# Substitutions in a nanobody against a Streptomyces peptidase inhibitor

The target is a peptidase inhibitor from Streptomyces, or possibly one domain of it.

Target sequence: MRSFVRAAVTLMLTAGAVLATGAGAQAGTSDTQDAQDTYAGCRSGYVCIYPGASWNGNRPEATYYRYGVYNLNNQIGTHRVFNNQTGGATVQLCTGYDGVGCGEKIAPWSYRDVNLTPINSIRLAP

The site spans a helix and loop at target Q33–Y39, loop residue W55, and two stretches of strand and loop, F82–G88 and A107–R112.

Starting nanobody (VHH): DVQLVESGGGLVQPGGSLRLSCAASGFTFSSYVMGWFRQAPGKEREFIGAIYFSGRGAYYAVSEKGRFTISRDNSKNTLYLQMNSLRPEDTAVYYCAAGGEPGTQSDASDFDYWGQGTLVTVSS

Backbone model:
């Protein structure tokens, strides 16, 4: 369930049509104001992965926005995984592909410096 | 030099409302997660809630149950706490706090700068 309702949610997501009238559940309605919530090149609502145990000059290598599972490719060695999602959303690092074998949930506005070599997918969830 | 100065505390009757302010200076206010904590006599400091940079993402302690609302005005470098339906157990010194690094969540140790506090007394 999480969300074809959520499909509407991911919609976000695009500032587009939803914001035309501004009705609805605007919890977080932060799209036009979110520039100040960006940190290290990772916009609000995103999970970002950086090479090494650093912010890499504020340049993530990969960014993820919609809830779901994303298989990783060629992520060798230590990376910084930064959860800049909103609404209590989490990210988990999973040793298998397709979200199999996921570890602890990383809370919003936090990061982990972790060896991604054994990690083959991540899961973004509300 | 960083300063956070709370104001708006005082004596209020049960069921009443009070709005606290926190005036910030000495740092780029809009670059900090801002939080409210309180400490009742003989108790540990308790997280109330916090608000992200633009003011669009406030989050609260689970026990809060919607009586308190956090907001910020970056043009005035001011953080606010609106408290409604006040109860005697809300009596405490209320502190504002600022955290500039990721990992700033709900533990007092996550926050770098603190105000001196303002006393709120809820009593008939």
């Amino acid at each position: 369930m999480r969300s074809f309702v959520r499909a509407a949610v991911t919609l976000m997501l695009t500032a587009g049509a939803v914001l035309a009238t501004g009705a609805g559940a605007q919890a977080g309605t932060s799209d036009t104001q979110d520039a100040q919530d960006t940190y290290a090149g990772c916009r609000s609502g995103y999970v970002c992965i950086y090479p090494g145990a650093s912010w890499n000059g504020n340049r993530p290598e990969a960014t993820y926005y919609r809830y779901g599972v994303y298989n990783l490719n060629n992520q060798i060695g230590t990376h910084r995984v930064f959860n800049n999602q909103t609404g209590g959303a989490t990210v988990q690092l999973c040793t298998g592909y397709d979200g199999v074998g996921c570890g602890e949930k990383i809370a919003p506005w936090s990061y982990r410096d972790v060896n991604l070599t054994p990690i083959n997918s991540i899961r973004l969830a509300p | 030099d960083v300063q956070l100065v709370e104001s708006g505390g005082g004596l209020v009757q049960p069921g009443g409302s009070l709005r606290l302010s926190c005036a910030a200076s000495g740092f780029t206010f809009s670059s900090y997660v801002m939080g409210w904590f309180r400490q009742a006599p003989g108790k540990e400091r308790e997280f109330i809630g916090a608000i992200y940079f633009s003011g669009r993402g406030a989050y609260y302690a689970v026990s809060e149950k919607g009586r308190f609302t956090i907001s910020r005005d970056n043009s005035k470098n001011t953080l606010y706490l609106q408290m409604n339906s006040l109860r005697p157990e809300d009596t405490a010194v209320y502190y504002c706090a600022a955290g500039g690094e990721p990992g700033t969540q709900s533990d007092a140790s996550d926050f770098d700068y603190w105000g001196q506090g303002t006393l709120v007394t809820v009593s008939s």

All structures and outcomes are computed from models of the interface, not measured. Numbering runs sequentially along each chain and follows no antibody scheme. Every substitution is in the binder, and each variant is built from and compared with the reference, the best design up to that point.

## F53→R

F53 lies in CDR2, and its contacts are unknown because the starting design cannot be placed reliably on the target. With arginine, the nanobody is predicted to bind much more tightly, and this variant becomes the reference. R53 hydrogen-bonds to the backbone of target Q36 and T38, while its own backbone bonds to target D37. Arginine probably anchors the loop by supplying donors that a phenyl ring lacks.

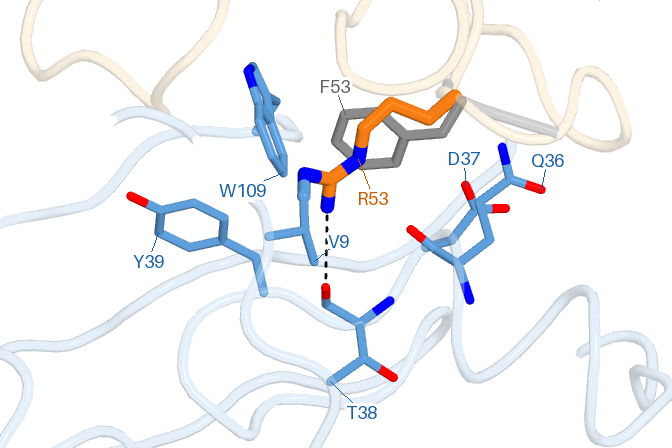
F53→R near target Q36, D37 and T38, with the old binder overlaid on the new pose (old side chain gray, new orange, target blue). Here and below, any dashes link polar atoms that lie close in one sampled model; only those that persist from model to model count as bonds in the text.

## S109→E

Binder S109, in CDR3, has no persistent contact with the target. Glutamate is expected to reduce affinity, so serine stays. E109 also finds no stable partner, leaving the result unexplained by contacts.

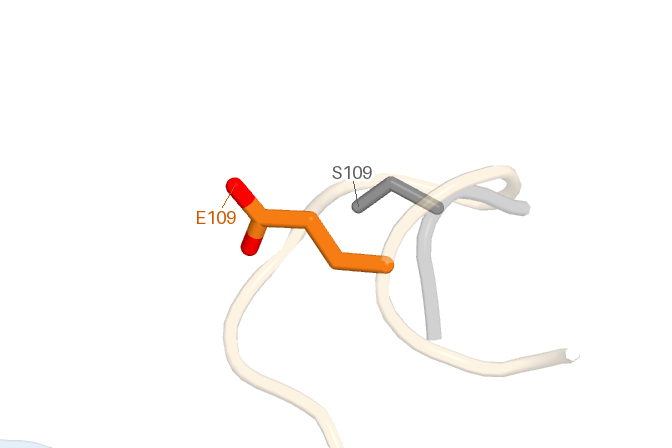
S109→E, with the old binder overlaid on the new pose and no target residue near enough to draw.

## P102→V

P102 of CDR3 nestles against target Y39, W55, F82 and W109. Valine is predicted to weaken binding greatly and is not kept. The variant has no reliable binding mode, perhaps because a branched side chain reproduces neither proline's fit among these aromatic rings nor its restraint on the backbone.

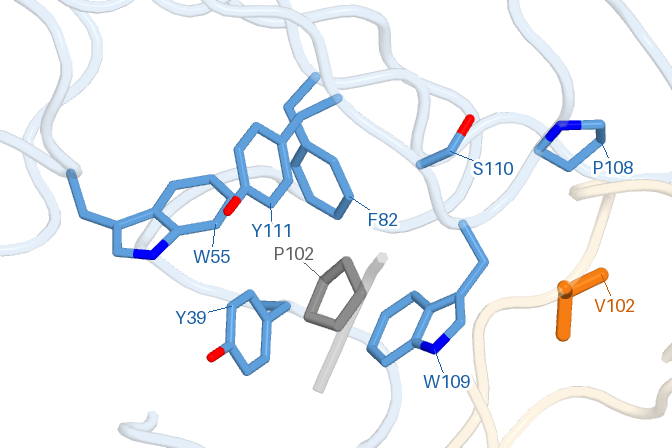
P102→V overlaid on the reference pose, among target Y39, W55, F82 and W109.

## P102→G

Glycine removes the ring that touches those four target aromatics. Predicted affinity is much lower, and proline remains. No dependable pose emerges, plausibly because the loop both loses nonpolar surface and gains flexibility.

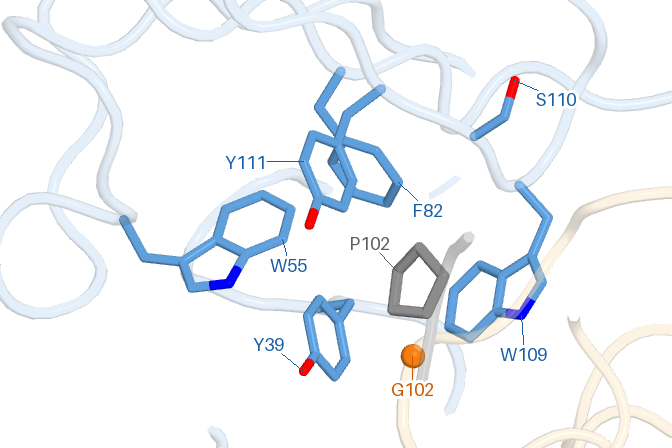
P102→G overlaid on the reference pose, with target Y39, W55, F82 and W109.

## P102→M

Methionine puts a long, flexible side chain where proline meets the aromatic cluster. It is expected to hurt considerably, so the reference stands. The nanobody again cannot be placed with confidence, suggesting that hydrophobicity alone is insufficient.

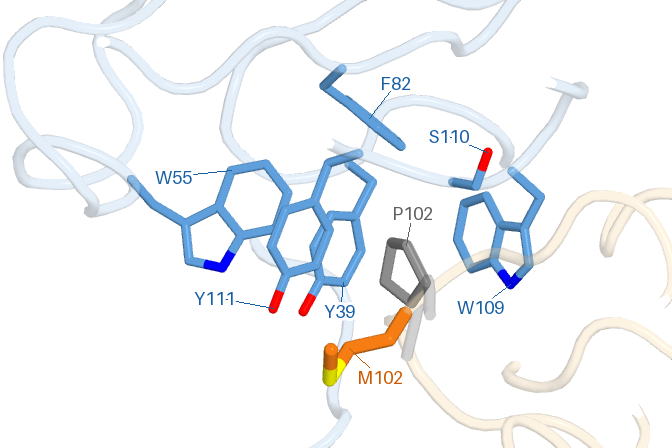
P102→M overlaid on the reference pose, beside target Y39, W55, F82 and W109.

## Y32→R

Y32 in CDR1 does not consistently touch the target. The arginine variant is predicted to bind more weakly and is set aside. R32 makes no lasting contact either, so any effect may be indirect, for example through loop shape.

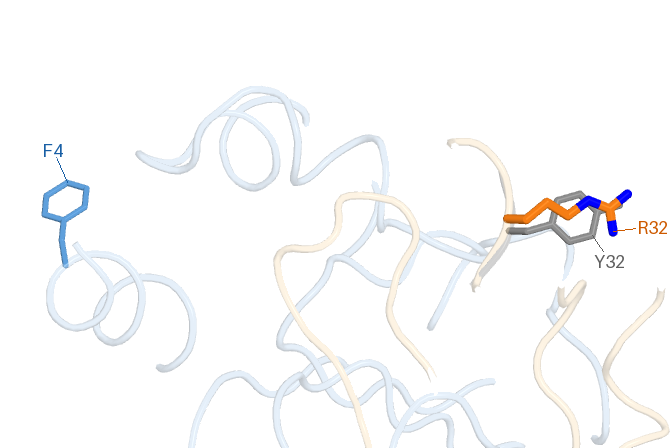
Y32→R near target F4.

## Y59→V

Y59 of CDR2 rests against target P108 and W109. Valine is expected to reduce affinity sharply, and tyrosine is retained. V59 reaches only target P108, and the nanobody shifts. The larger aromatic ring is probably needed to span both residues.

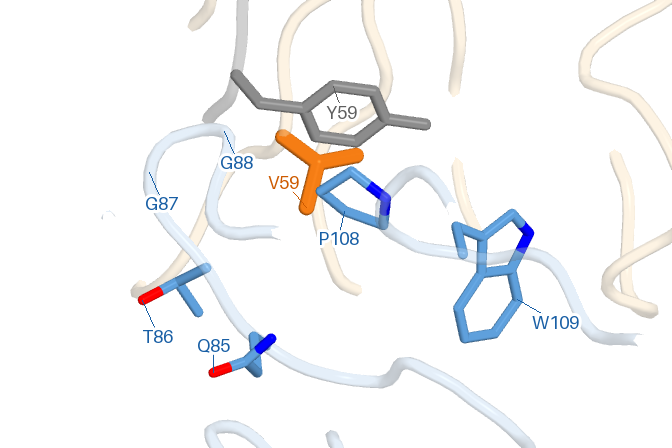
Y59→V beside target P108, W109 and the Q85–G88 loop.

## R56→N

R56 in CDR2 lies against target T29 and Q33. Predicted affinity is far lower with asparagine, which is not adopted. N56 only grazes target Q33 and D34, and the pose moves. Binder R53 gains a salt bridge to target D37, and binder G103 a backbone hydrogen bond with target W109. However, bonds from binder R53 to the target Q36 backbone and from binder S54 to target D37 disappear. Arginine's reach may help hold CDR2 in register.

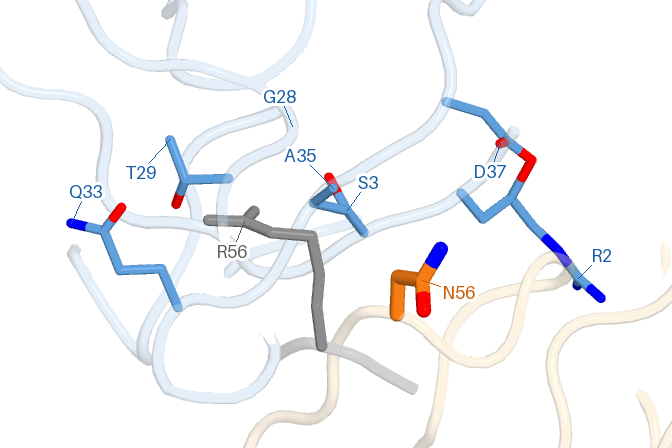
R56→N near target T29, Q33 and D37.

## Y32→A

Alanine removes the ring of binder Y32, which has no regular target partner. This is predicted to weaken binding, and tyrosine stays. A32 likewise lacks a stable contact, although binder R53 gains packing against target Q36. The contacts explain neither result at position 32, but the ring may support the nanobody's own loops.

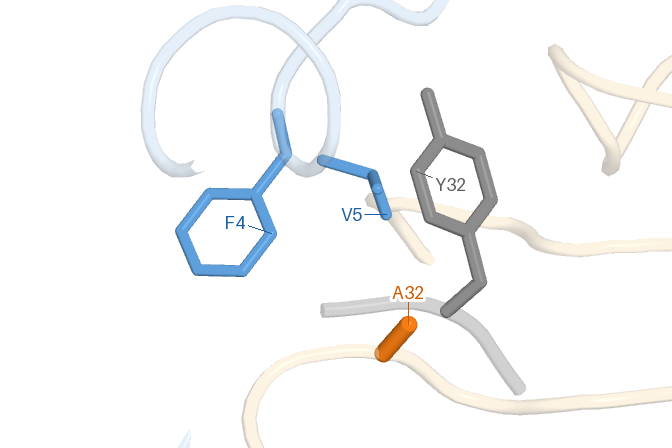
Y32→A near target F4 and V5.

## Y52→N

Y52 of CDR2 touches target D37, T86 and W109 and hydrogen-bonds to the backbone of target Q85. The asparagine variant is predicted to bind much more weakly and is dropped. Its placement is too uncertain to assign contacts. A small polar amide may be poorly suited to this spot beside a tryptophan.

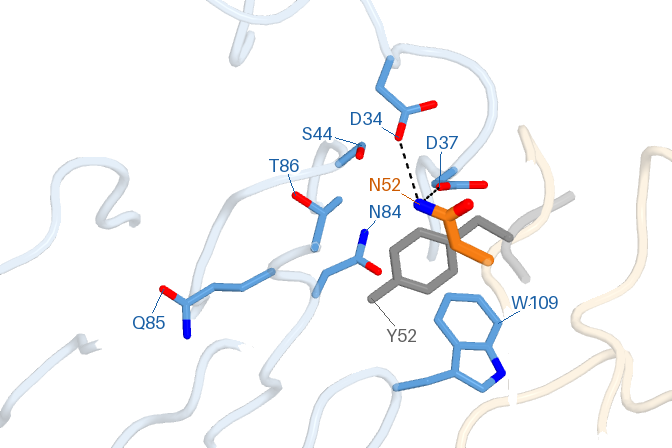
Y52→N among target D37, Q85, T86 and W109.

## S106→N

S106 in CDR3 just brushes target A107 and S110. Asparagine is expected to enhance affinity and joins R53 in the new reference. N106 hydrogen-bonds to target S110, binder P102 adds packing against target Y111, and binder G103 pairs its backbone with that of target W109. The longer polar side chain probably bridges a gap and helps seat CDR3 along the target strand.

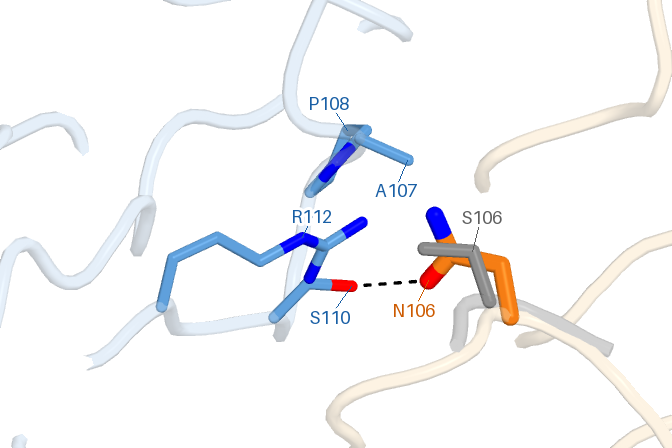
S106→N beside target A107, P108, S110 and R112.

## T104→S

T104 of CDR3 leans on target Y111 and forms a backbone hydrogen bond to target R112. Predicted affinity is lower with serine, so threonine is kept. S104 preserves both interactions, but binder P102 loses target Y111 and binder R53 loses a backbone bond to target Q36. Threonine's methyl group may steady the loop.

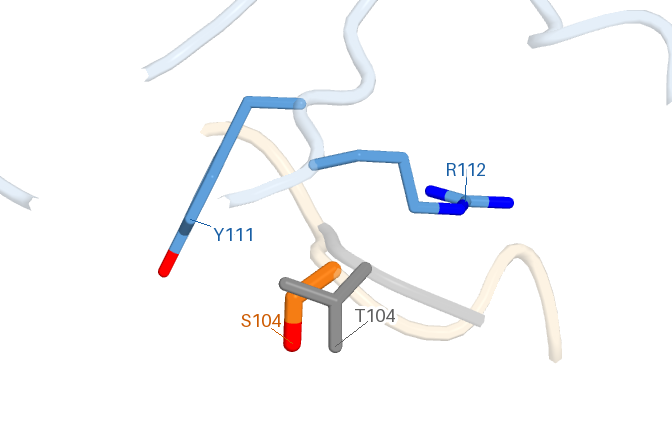
T104→S beside target Y111 and R112.

## R56→L

In the current reference, binder R56 contacts target Q33. Leucine is expected to hurt substantially and is not carried forward. L56 has no consistent partner, and the nanobody repositions. Binder S30 and R53 lose backbone bonds to target Q36, and binder Y52 leaves target D37. Together with the asparagine result, this suggests that arginine's length, charge or both matter beside this acidic helix.

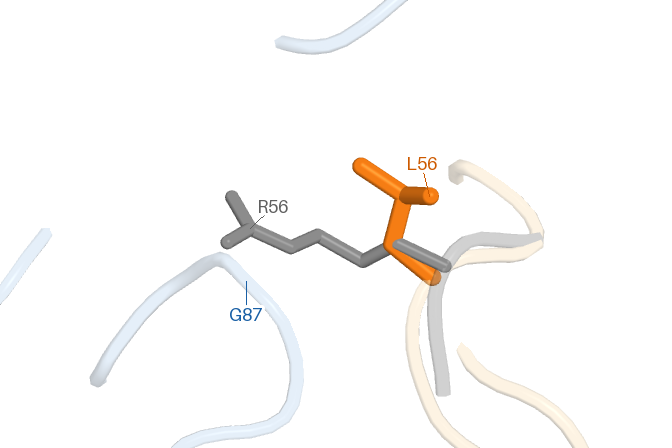
R56→L near target G87, with the old binder overlaid on the new pose.

## P102→Y

Binder P102 now touches target Y111 as well as Y39, W55, F82 and W109. Tyrosine is predicted to weaken binding severely, leaving the reference unchanged. As with valine, glycine and methionine, no trustworthy pose results. The cluster appears to suit proline's compact, rigid shape better than another aromatic ring.

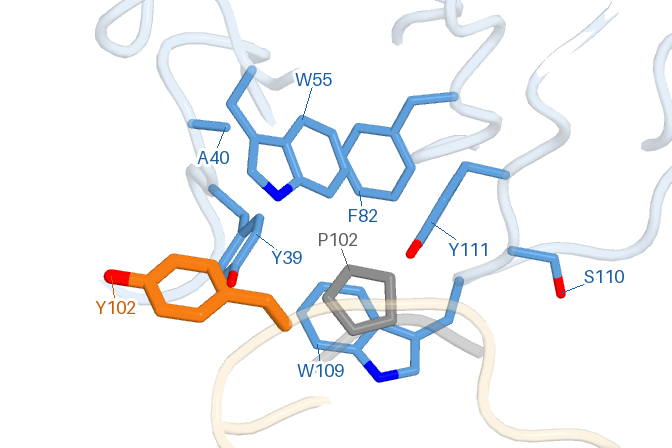
P102→Y overlaid on the reference pose, among target Y39, W55, F82, W109 and Y111.

## Y52→P

Binder Y52 here contacts target D37, Q85 and T86, with a hydrogen bond to the Q85 backbone. Predicted affinity is about the same with proline, and the reference keeps tyrosine. P52 only skims target D37. Binder R53 gains packing against target W109, while binder S30 and R53 lose hydrogen bonds to target Q36.

The contacts do not readily explain this tolerance. Tyrosine is apparently dispensable, and proline may compensate by constraining CDR2 in a way that asparagine cannot.

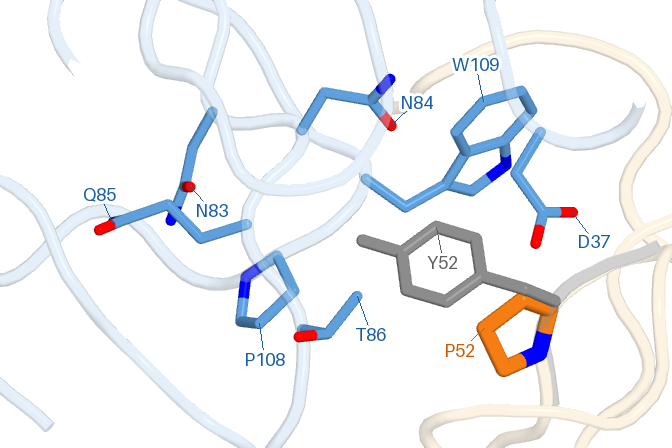
Y52→P among target D37, Q85, T86 and W109.

## G57→S

G57 of CDR2 makes no sustained target contact. Serine is predicted to strengthen binding, and the variant becomes the reference. S57 sits against target T86 and hydrogen-bonds to the backbone of target G87. Binder Y52 trades its contact with target T86 for one with P108 and adds a bond to the target W109 backbone. A small hydroxyl side chain probably fills unused space while satisfying an exposed peptide group.

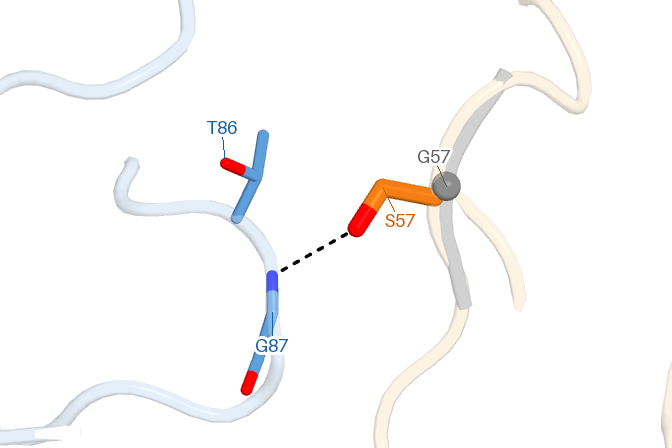
G57→S beside target T86 and G87.

## S54→L

S54 in CDR2 touches target Q33 and Q36 and bonds to target D37 through both backbone and side chain. Leucine is expected to reduce affinity greatly, so serine remains. L54 contacts target Q36 and D37 but makes neither hydrogen bond. Bonds from binder S30 to target Q36 and from binder Y52 to target W109 also vanish, although binder Y59 gains one to the target P108 backbone. The likely cost is placing nonpolar bulk against a carboxylate that had a hydroxyl partner.

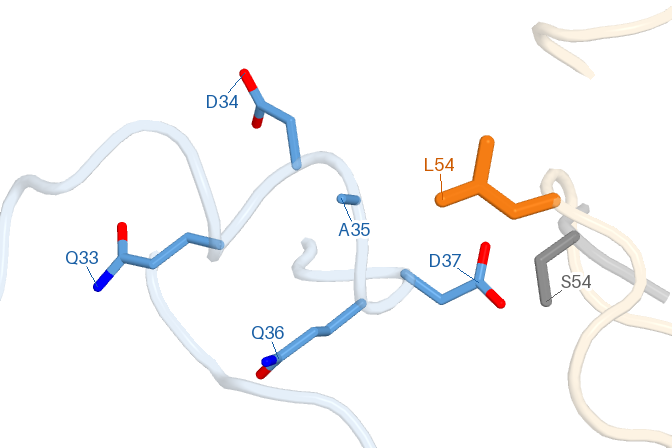
S54→L beside target Q33, Q36 and D37.

## E101→D

E101 of CDR3 makes a backbone hydrogen bond to target W109. With aspartate, the nanobody is predicted to bind far more weakly, and glutamate is retained. D101 instead touches and hydrogen-bonds to target Y39. Binder R53 loses its bonds to the backbone of target Q36 and T38, and binder P102 loses target Y111. The shorter side chain seems to gain a local interaction at the expense of both CDR2 and CDR3 anchors.

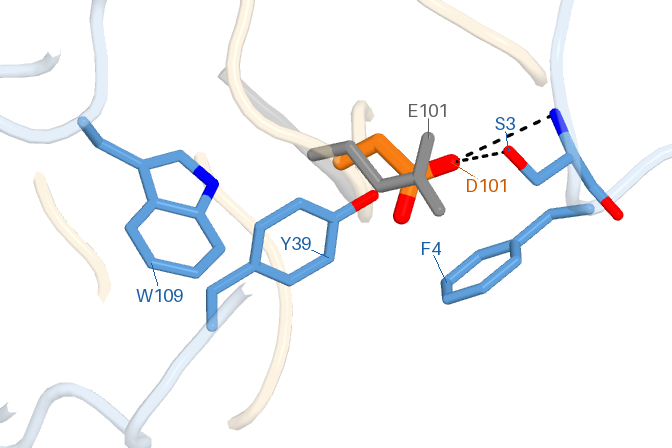
E101→D near target Y39 and W109, with the old binder overlaid on the new pose.

## F53→R/G57→S/S106→N

The highest-ranked design combines these three substitutions and is predicted to bind much more tightly than the start, with a confidently modelled interface.

Final nanobody: DVQLVESGGGLVQPGGSLRLSCAASGFTFSSYVMGWFRQAPGKEREFIGAIYRSGRSAYYAVSEKGRFTISRDNSKNTLYLQMNSLRPEDTAVYYCAAGGEPGTQNDASDFDYWGQGTLVTVSS

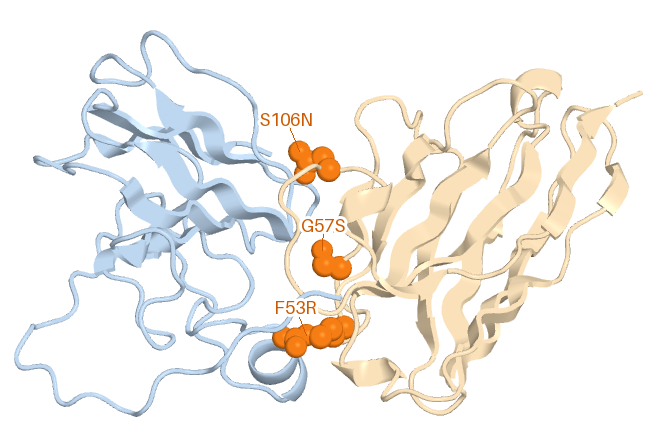
The final complex, with the target pale blue, the binder pale orange and the F53→R/G57→S/S106→N side chains as orange spheres.

The predictions favor a binder that combines close packing on the target's aromatic cluster with hydrogen bonds to the surrounding backbone. In CDR3, this means proline at 102 against target Y39, W55, F82, W109 and Y111. Binder E101, G103 and T104 bond through their backbones to the target W109–R112 strand, and an amide at binder 106 reaches target S110.

In CDR2, the favored residues are arginine at 53 for the target Q36–T38 backbone, arginine at 56 beside target Q33, and small hydroxyl side chains at 54 and 57 for target D37 and G87. Tyrosine at 59 covers target P108 and W109, while position 52 accepts tyrosine or proline. CDR1 contributes S30 at target Q36 and V33 at target W109, though neither is varied here.

The predictions disfavor replacing binder P102, shortening R56 or Y59, and placing asparagine at 52 or leucine at 54. Even the conservative E101→D and T104→S lower predicted affinity, as do the tested substitutions at binder Y32 and S109, so neither chemical similarity nor a lack of target contact makes a change safe.